# Designing an Antibody Fv Against a Pseudomonas Four-Cysteine Protein

The target is a VF_A0006 family four-cysteine protein from Pseudomonas.

Target sequence, possibly a single domain: MSYKVSAICFLVMAFSSGAFADDDEYNACLLQYQKDAKTNLSAYLIEYACRKTYQEGAFLLGKEKAYYECLLKNIPGVENSMAVNQIQNACRRQYLE

Starting Fv, numbered sequentially along each chain: VH: EVKLVESGGDLVKPGGSLKLSCAASGFIVSKHMMSWVRQTPDKRLEWVATIVEYRGSTYYPDSVKGRFTISRDNAKNTLYLQIDSLKSEDTAIYFCARGDFLMIYEYWGQGTSVTVSS VL: DIVMTQSPATLSVTPGDRVSLSCRASQTVGTNLHWYQQKSHESPRLLIKFAKTLESGIPSRFSGSGSGSDFTLSINSVEPEDVGVYYCQNSVDFTTTFGGGTKLEIK

Predicted starting complex, target first:
């Protein structure tokens, strides 16, 4: 149901499972962050964080959510894969350990 | 229970082709980063192919690029490795592995043996 | 490619010894360094990820340290069941390489 046009759009009025909202938020996440992905690793980690947050996380633990937000906040714009790895490890250490 | 079972290893001649299979159970193969890792007779471990979850981008080391093709069949929940233009250097035990979090291999199959001999 | 160099190639020890296995990367890998154990006739088993994080179910006598390019796997008090080959692995930017392994054996 990747939809769309829901026409009239409301889209929201049909509070059926969260399928619509999940897809919309996932796509919004990609649009917000992928434009600044500077390496293949960045593009992967951004998509991964968006997916885990908005499509697979029916029930994320608070620390997991904080980890994915840490990635999305700090990885865009970084031009060096080593720095991306360091940021990913710092986020993991701060929120998952 | 996560389980990976490789098959299709054989004795083959140089220049031949072979297709290895890895039957997965306990998880959906397309939702995880999957790899093939081989162990040569001198016991070295060599990564040879990866397919990324969902989108299916593939990666190979230069040593096998162009000859090896990783693929998956989501209906059968099975991972494959097609090996073309076999060389004696391809003699190894081939493991299927699930490598979530960028190729950190928490789950391995038991391996299937490929011998390339003239 | 990043070359991973492990030393020593073979380590013969007595049960109860403290041992350290070395892994050096040809260029920095940060903390993207993982350790595996392979017992005879078995598949590799993940012991430690991200240089020092012990995998669930692995005995606490195993520990890892290091960052950048020099890493150590330590076994506080070796047990007979620890016999096997130990491999380090880096995974950076959709490529990965393994070290040549250190064989641990009991005298």
């Amino acid at each position: 149901m990747s939809y769309k046009v829901s026409a009239i759009c409301f889209l929201v009025m049909a509070f059926s499972s969260g399928a619509f909202a999940d897809d919309d938020e996932y796509n919004a996440c990609l649009l917000q962050y992928q434009k600044d992905a500077k390496t293949n690793l960045s593009a992967y980690l951004i998509e991964y964080a968006c997916r885990k947050t908005y499509q697979e996380g029916a029930f994320l633990l608070g620390k997991e959510k904080a980890y994915y937000e840490c990635l999305l906040k700090n990885i865009p714009g970084v031009e060096n894969s080593m720095a991306v790895n360091q940021i990913q490890n710092a986020c993991r250490r701060q929120y998952l350990e | 229970e996560v389980k990976l079972v490789e098959s299709g290893g054989d004795l083959v001649k140089p220049g031949g082709s072979l297709k290895l299979s890895c039957a997965a159970s306990g998880f959906i193969v397309s939702k995880h980063m999957m790899s093939w890792v081989r162990q040569t007779p001198d016991k070295r471990l060599e990564w040879v192919a990866t397919i990324v979850e969902y989108r299916g981008s593939t990666y190979y080391p230069d040593s096998v690029k162009g000859r090896f093709t990783i693929s998956r069949d989501n209906a059968k929940n099975t991972l494959y490795l097609q090996i073309d233009s076999l060389k004696s250097e391809d003699t190894a035990i081939y493991f299927c592995a699930r490598g979530d979090f960028l190729m950190i291999y928490e789950y391995w199959g038991q391996g299937t043996s490929v011998t390339v001999s003239s | 490619d990043i070359v991973m160099t492990q030393s020593p190639a073979t380590l013969s020890v007595t049960p109860g010894d403290r041992v350290s296995l070395s892994c050096r990367a040809s260029q920095t890998v940060g903390t993207n360094l993982h350790w595996y154990q392979q017992k005879s006739h078995e598949s590799p088993r993940l012991l430690i990820k991200f240089a020092k994080t012990l995998e669930s179910g692995i005995p606490s006598r195993f520990s890892g340290s290091g960052s950048g390019s020099d890493f150590t796997l330590s076994i506080n008090s070796v047990e007979p069941e620890d016999v096997g080959v130990y491999y380090c692995q880096n995974s950076v930017d959709f490529t990965t390489t393994f070290g040549g392994g250190t064989k641990l054996e009991i005298k």

Every structure and every effect on binding described here is a computational prediction, not a measurement.

## The surface around target Y44 and S81

Step 1 combines heavy-chain E53D and F101P with light-chain D93E. Originally, E53 forms a salt bridge with target R51 and both packs against and hydrogen-bonds to target Y44. F101 rests on target Y48, and D93 packs against and hydrogen-bonds to target S81. In predicted binding, the combination is a setback from the starting design, which remains the incumbent, or best design so far. The binder shifts, D53 only grazes target Y44, and heavy-chain Y54 loses target R51 and E56. P101 gains contact with target Y44 and E93 keeps its hydrogen bond, so the shortened acid at 53 is a plausible cause.

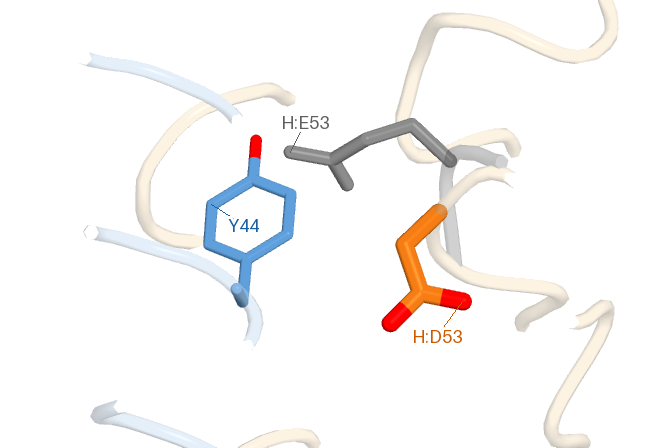
Heavy-chain E53D near target Y44, with the old binder laid onto the new pose (old side chain gray, new orange, target blue). Throughout, dashed lines are the polar contacts of just the one model drawn; a bond that most other predictions lack is treated as absent in the text.

Step 2 makes light-chain F94Y, altering a ring that nestles against target N40, L41 and Y44. The mutation is predicted to compromise affinity severely. No reliable binding arrangement emerges. Since tyrosine adds only a hydroxyl, the site may lack room or a bonding partner for it.

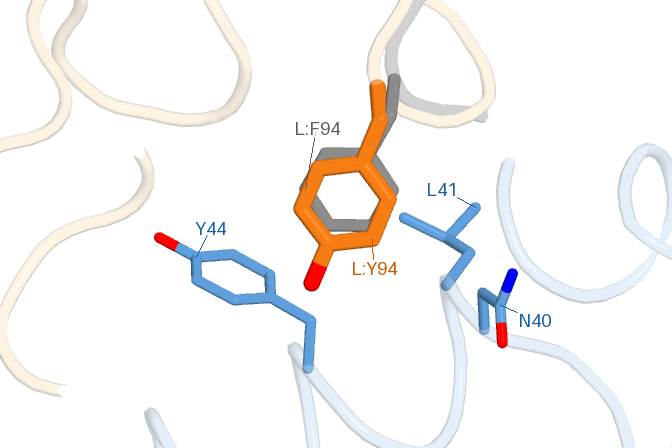
Light-chain F94Y laid onto the earlier pose, beside target N40, L41 and Y44.

Step 3 introduces light-chain T28I, V92Y and D93M. T28 lies against target M82, V92 grazes target N85, and D93 hydrogen-bonds to target S81. Together they render the binder far less potent in the prediction. The complex cannot be modelled with confidence. Added bulk or lost polar groups could be responsible.

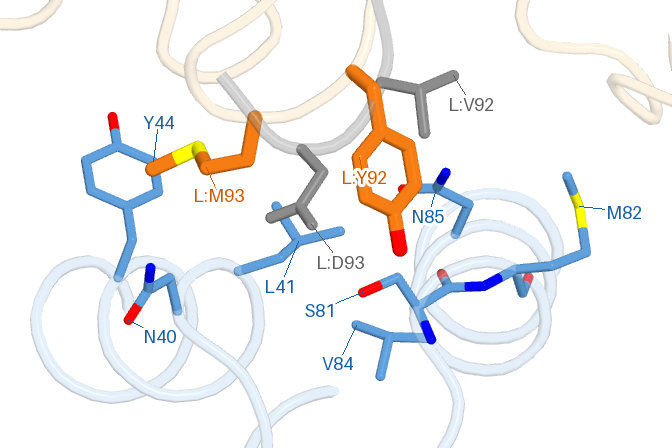
Light-chain D93M and V92Y laid onto the earlier pose, near target S81, M82 and N85.

## The flanks at target R92 and R51

Step 4 makes light-chain F50Y, where phenylalanine leans on target R92. According to the structural model, the mutation increases binding, and the variant becomes the incumbent. Y50 keeps the arginine contact, while heavy-chain F101 gains packing with target L45. A hydroxyl may suit these polar surroundings, although the local contacts do not explain the gain.

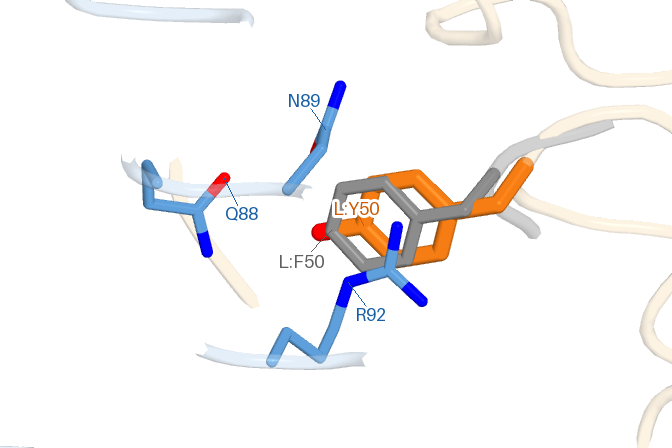
Light-chain F50Y with target Q88, N89 and R92.

Step 5 joins heavy-chain M33W and E53Y to light-chain V29D. M33 and E53 both touch target Y44, E53 also pairs with target R51, and V29 brushes target M82. In predicted binding, this set falls far behind the incumbent. Its placement on the target is uncertain. The larger aromatics may crowd target Y44, and tyrosine cannot supply the salt bridge.

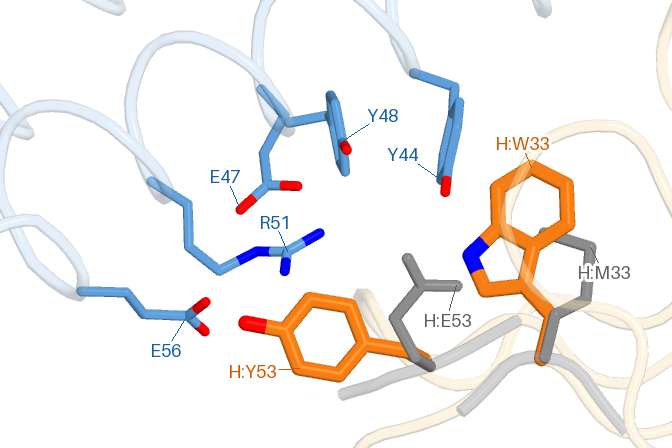
Heavy-chain E53Y and M33W laid onto the earlier pose, near target Y44, Y48 and R51.

Step 6 tries heavy-chain E53S with light-chain N32V and T53D. Heavy-chain E53 links target Y44 and R51, light-chain N32 now hydrogen-bonds to target N89, and light-chain T53 skims target E97. The mutations are expected to compromise affinity sharply. No dependable pose is found, possibly because polar anchors disappear from both chains at once.

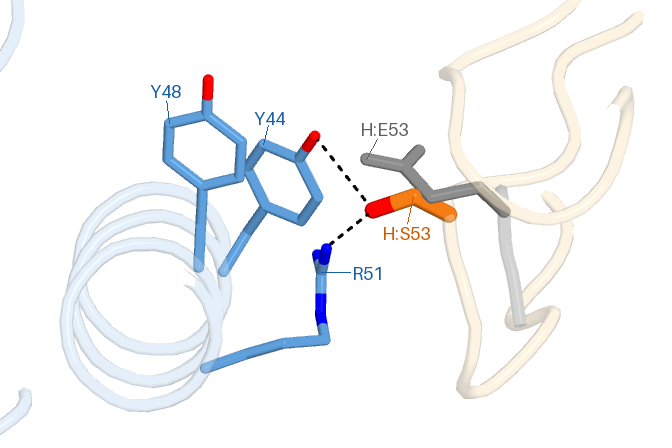
Heavy-chain E53S with target Y44, Y48 and R51.

Step 7 combines heavy-chain M33L and E106A with light-chain T31D. M33 packs against target Y44, E106 has no lasting target contact, and T31 hydrogen-bonds to target N89. These mutations render the binder more potent in the model, and all are carried forward. D31 forms salt bridges with target R92 and R93, while L33 and A106 make no steady contact. Heavy-chain E53 and Y59 gain packing against target R51 and N40, respectively. Placing an acid beside adjacent arginines is an attractive explanation, but T31D is not tested alone.

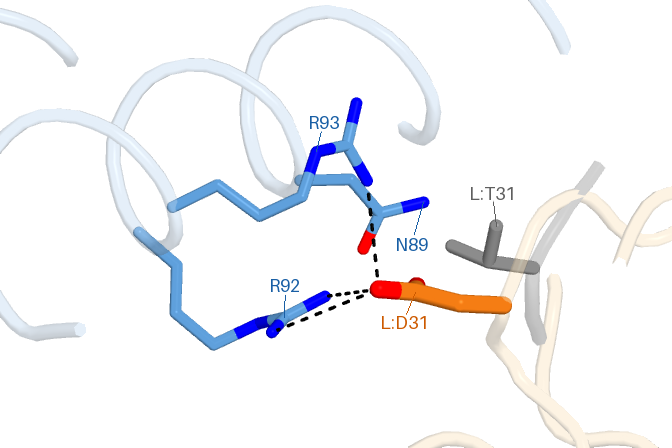
Light-chain T31D with target N89, R92 and R93.

## CDR-H2 between target Y44 and R51

Step 8 makes heavy-chain E53D alone, shortening the side chain that spans target Y44 and R51 by one methylene. According to the structural model, binding decreases greatly relative to the incumbent. D53 retains the hydrogen bond and salt bridge, but no longer packs against target R51 and sits close to target E47. Heavy-chain Y59 loses target N40, and light-chain N32 loses its bond to target N89. Charge alone appears insufficient: glutamate's reach may allow packing while avoiding repulsion.

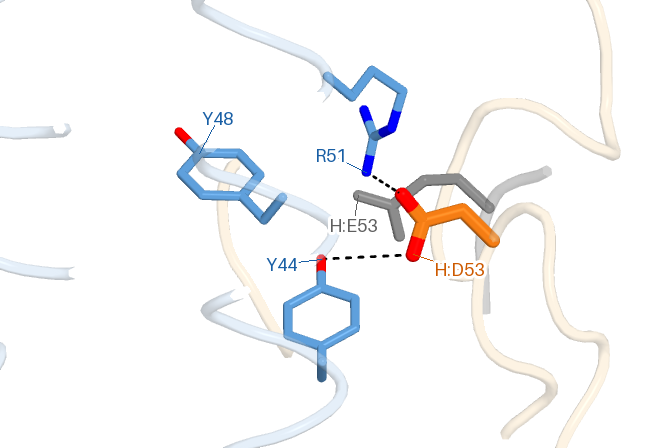
Heavy-chain E53D with target Y44, Y48 and R51.

Step 9 pairs heavy-chain E53S and Y59M, replacing that same glutamate and a tyrosine resting on target N40. In predicted binding, the pair is a large retreat from the incumbent. The binder moves, S53 only brushes target Y44, E47 and R51, and M59 finds no stable partner. Light-chain N32 also loses its bonds to target N85 and N89, suggesting that CDR-H2 helps position the whole Fv.

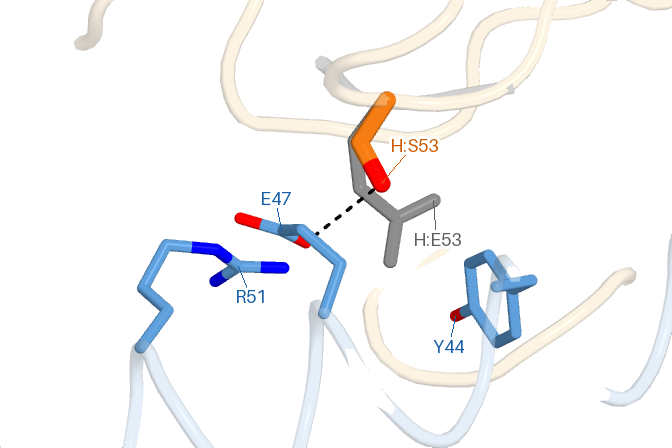
Heavy-chain E53S near target Y44, E47 and R51, with the old binder laid onto the new pose.

Step 10 makes heavy-chain E53L, putting a hydrocarbon where the acid meets target Y44 and R51. The mutation heavily compromises predicted affinity. Leucine still packs against target Y44, but the hydrogen bond and salt bridge vanish and the pose shifts. Nonpolar contact apparently cannot replace the carboxylate.

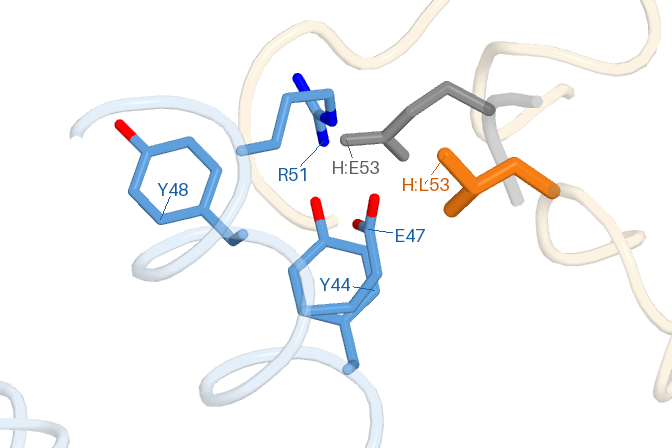
Heavy-chain E53L with target Y44, E47, Y48 and R51.

## CDR-L3 and the patch at target L41

Step 11 introduces light-chain Q27N and F94R. Q27 grazes target M82, and F94 covers target N40, L41 and Y44. The pair is predicted to render the binder much less potent. No convincing complex forms in the model. As with F94Y, a polar group may fit poorly against this largely nonpolar patch.

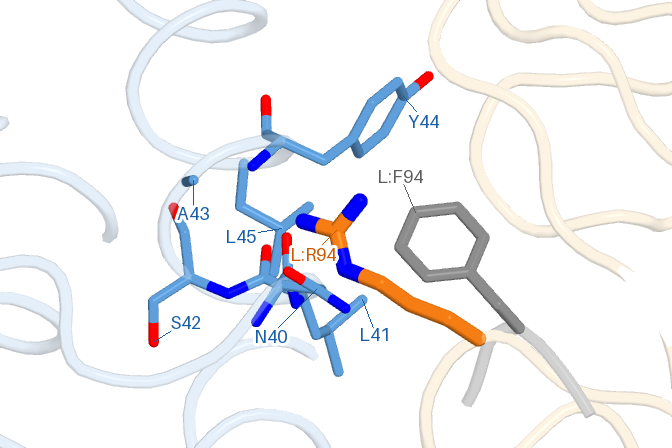
Light-chain F94R laid onto the earlier pose, near target N40, L41, Y44 and L45.

Step 12 combines heavy-chain E53W and R55W with light-chain F94S. E53 and F94 both engage target Y44 and its neighbours, while R55 lightly touches target Q34, A43 and E47. According to the structural model, binding drops steeply. The pose is unresolved, plausibly because two positions already sensitive to single mutations change together.

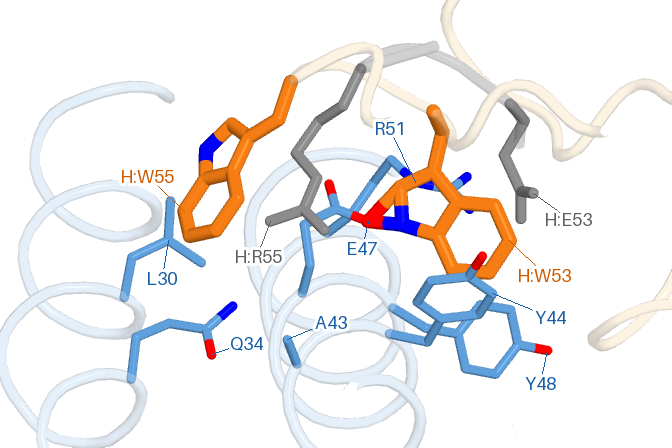
Heavy-chain E53W and R55W near target Q34, Y44, E47 and R51.

## The edges at target E47 and R92

Step 13 pairs heavy-chain R55S with the light-chain reversion Y50F. R55 skims target Q34, A43 and E47, and Y50 rests on target R92. In predicted binding, this is neither a clear gain nor a loss, so the incumbent stays. S55 has no steady contact, F50 still meets target R92, and heavy-chain F101 trades target L45 and Y48 for Y67 and L96. The hydroxyl may matter less in this background, or the mutations may offset each other.

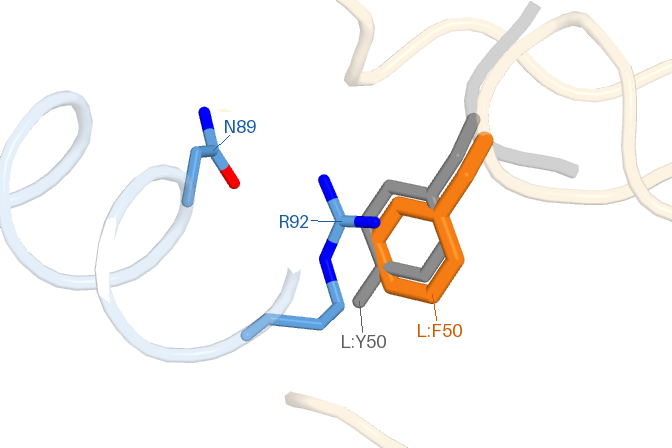
Light-chain Y50F with target N89 and R92.

Step 14 tries heavy-chain E53P and R55G with light-chain D31E. E53 holds target Y44 and R51, R55 has only its glancing contacts, and D31 pairs with target R92 and R93. The mutations greatly compromise computed affinity. E31 preserves the salt bridges, but P53 keeps only packing with target Y44, and the binder shifts. Losing the heavy-chain glutamate is a likely cause, though proline and glycine may also reshape the loop.

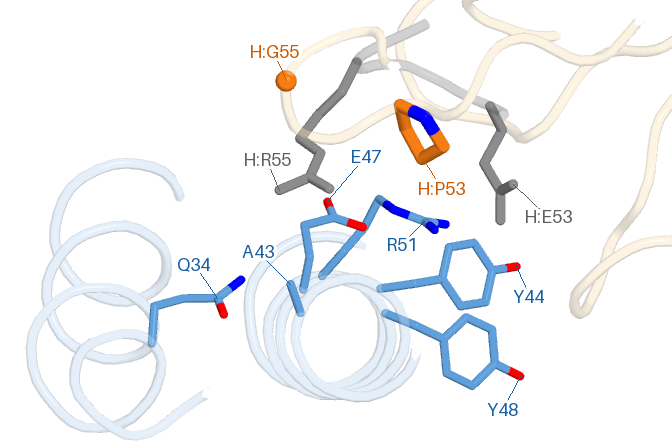
Heavy-chain E53P and R55G near target Y44, E47 and R51.

Step 15 makes heavy-chain V52T and R55Q. V52 packs against target Y44, and R55 brushes target Q34, A43 and E47. The pair renders the binder more potent in the prediction and enters the incumbent. T52 maintains the packing, while Q55 hydrogen-bonds to target Y26 and lies against target E47. The shorter, neutral amide may settle here more readily than arginine, though either mutation could contribute.

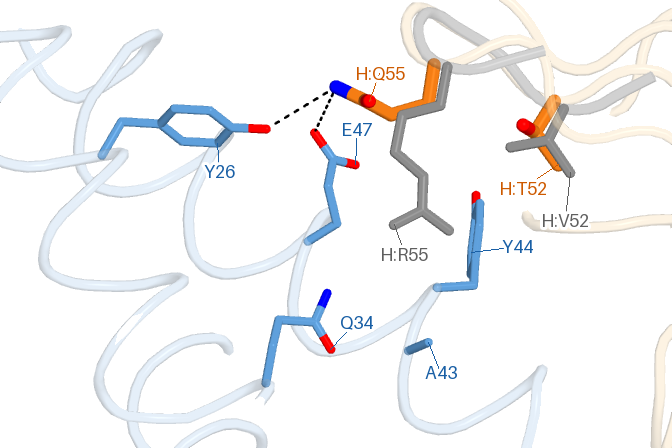
Heavy-chain R55Q and V52T near target Y26, Y44 and E47.

## CDR-H3 and the rim at target M82

Step 16 makes heavy-chain L102E, where leucine sits against target Y44. According to the structural model, the mutation strongly decreases binding. E102 still touches that ring, but heavy-chain E53 and F101 lose packing with target R51 and L45, respectively. The cost of stripping water from a charge at the centre of the interface probably outweighs the light-chain contacts gained with target S81 and N89.

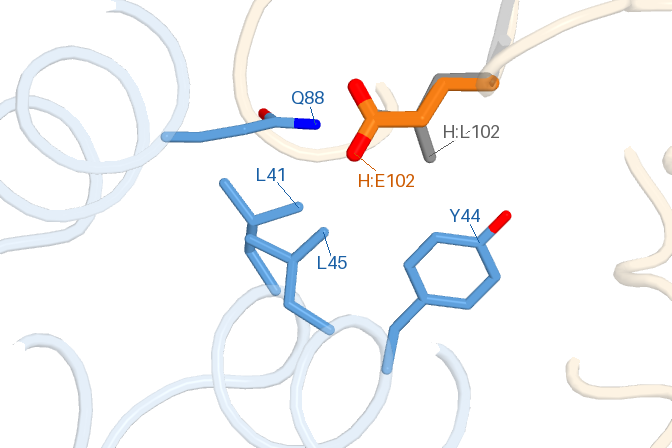
Heavy-chain L102E with target L41, Y44, L45 and Q88.

Step 17 combines heavy-chain I28T and D100E with light-chain Q27Y, all at positions lacking steady target contact. In predicted binding, the variant is about level with the incumbent, which is retained. Y27 reaches target M82 and heavy-chain L102 gains target L41, while T28 and E100 remain unengaged. Extra packing at the rim seems to add little.

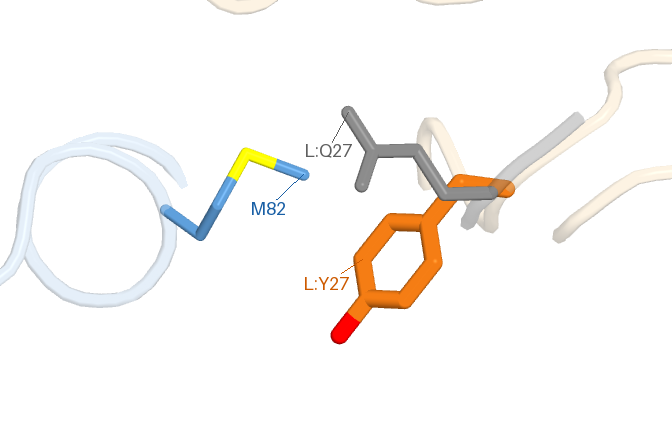
Light-chain Q27Y with target M82.

Step 18 joins heavy-chain Q55H and L102W to light-chain V92Q. Q55 contacts target Y26 and E47, L102 touches target Y44, and V92 meets target M82 and N85. The mutations are predicted to compromise affinity severely. All three positions keep their partners, H55 adds a hydrogen bond to target E47, and W102 reaches target L41 as light-chain F94 loses it. Tryptophan may displace that phenylalanine, but the contacts do not clearly explain so large a loss.

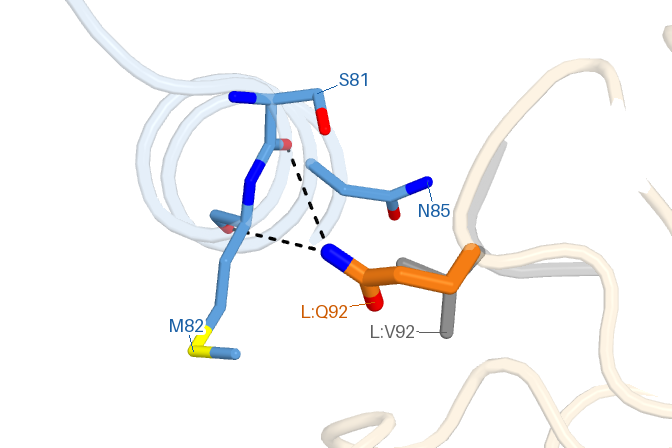
Light-chain V92Q with target S81, M82 and N85.

## The whole interface

The best design is the incumbent from step 15, predicted to bind far better than the start. It carries heavy-chain M33L, V52T, R55Q and E106A, and light-chain T31D and F50Y.

Final sequence: VH: EVKLVESGGDLVKPGGSLKLSCAASGFIVSKHLMSWVRQTPDKRLEWVATITEYQGSTYYPDSVKGRFTISRDNAKNTLYLQIDSLKSEDTAIYFCARGDFLMIYAYWGQGTSVTVSS VL: DIVMTQSPATLSVTPGDRVSLSCRASQTVGDNLHWYQQKSHESPRLLIKYAKTLESGIPSRFSGSGSGSDFTLSINSVEPEDVGVYYCQNSVDFTTTFGGGTKLEIK

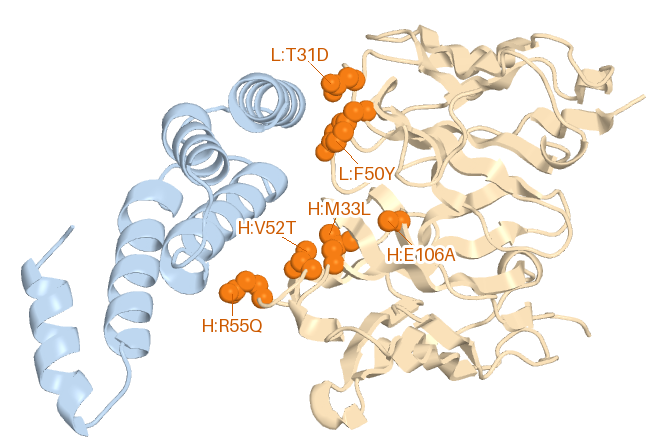
The final complex, with the target pale blue, the binder pale orange and the mutated side chains as orange spheres.

The predictions favor a binder built around target Y44. Heavy-chain 53 calls for glutamate, which bonds to that tyrosine and reaches target R51, supported by heavy-chain Y54 against target R51 and E56. Light-chain F94 and heavy-chain L102 supply nonpolar packing around target Y44, and heavy-chain F101 covers target L45, Y48 and Q88.

Farther out, the favored design presents an acid at light-chain 31 to target R92 and R93, and an aromatic ring at light-chain 50 to target R92. Amides at light-chain 32 and heavy-chain 55 hydrogen-bond to target N85 and N89, and to target Y26, respectively. Evidence for the acid and the amides comes only from combined mutations.

The predictions argue against shortening or neutralizing heavy-chain E53, adding polarity at light-chain 94, and placing an acid at heavy-chain 102. Larger aromatics around target Y44 also fare poorly in every combination tried, even when they add contacts.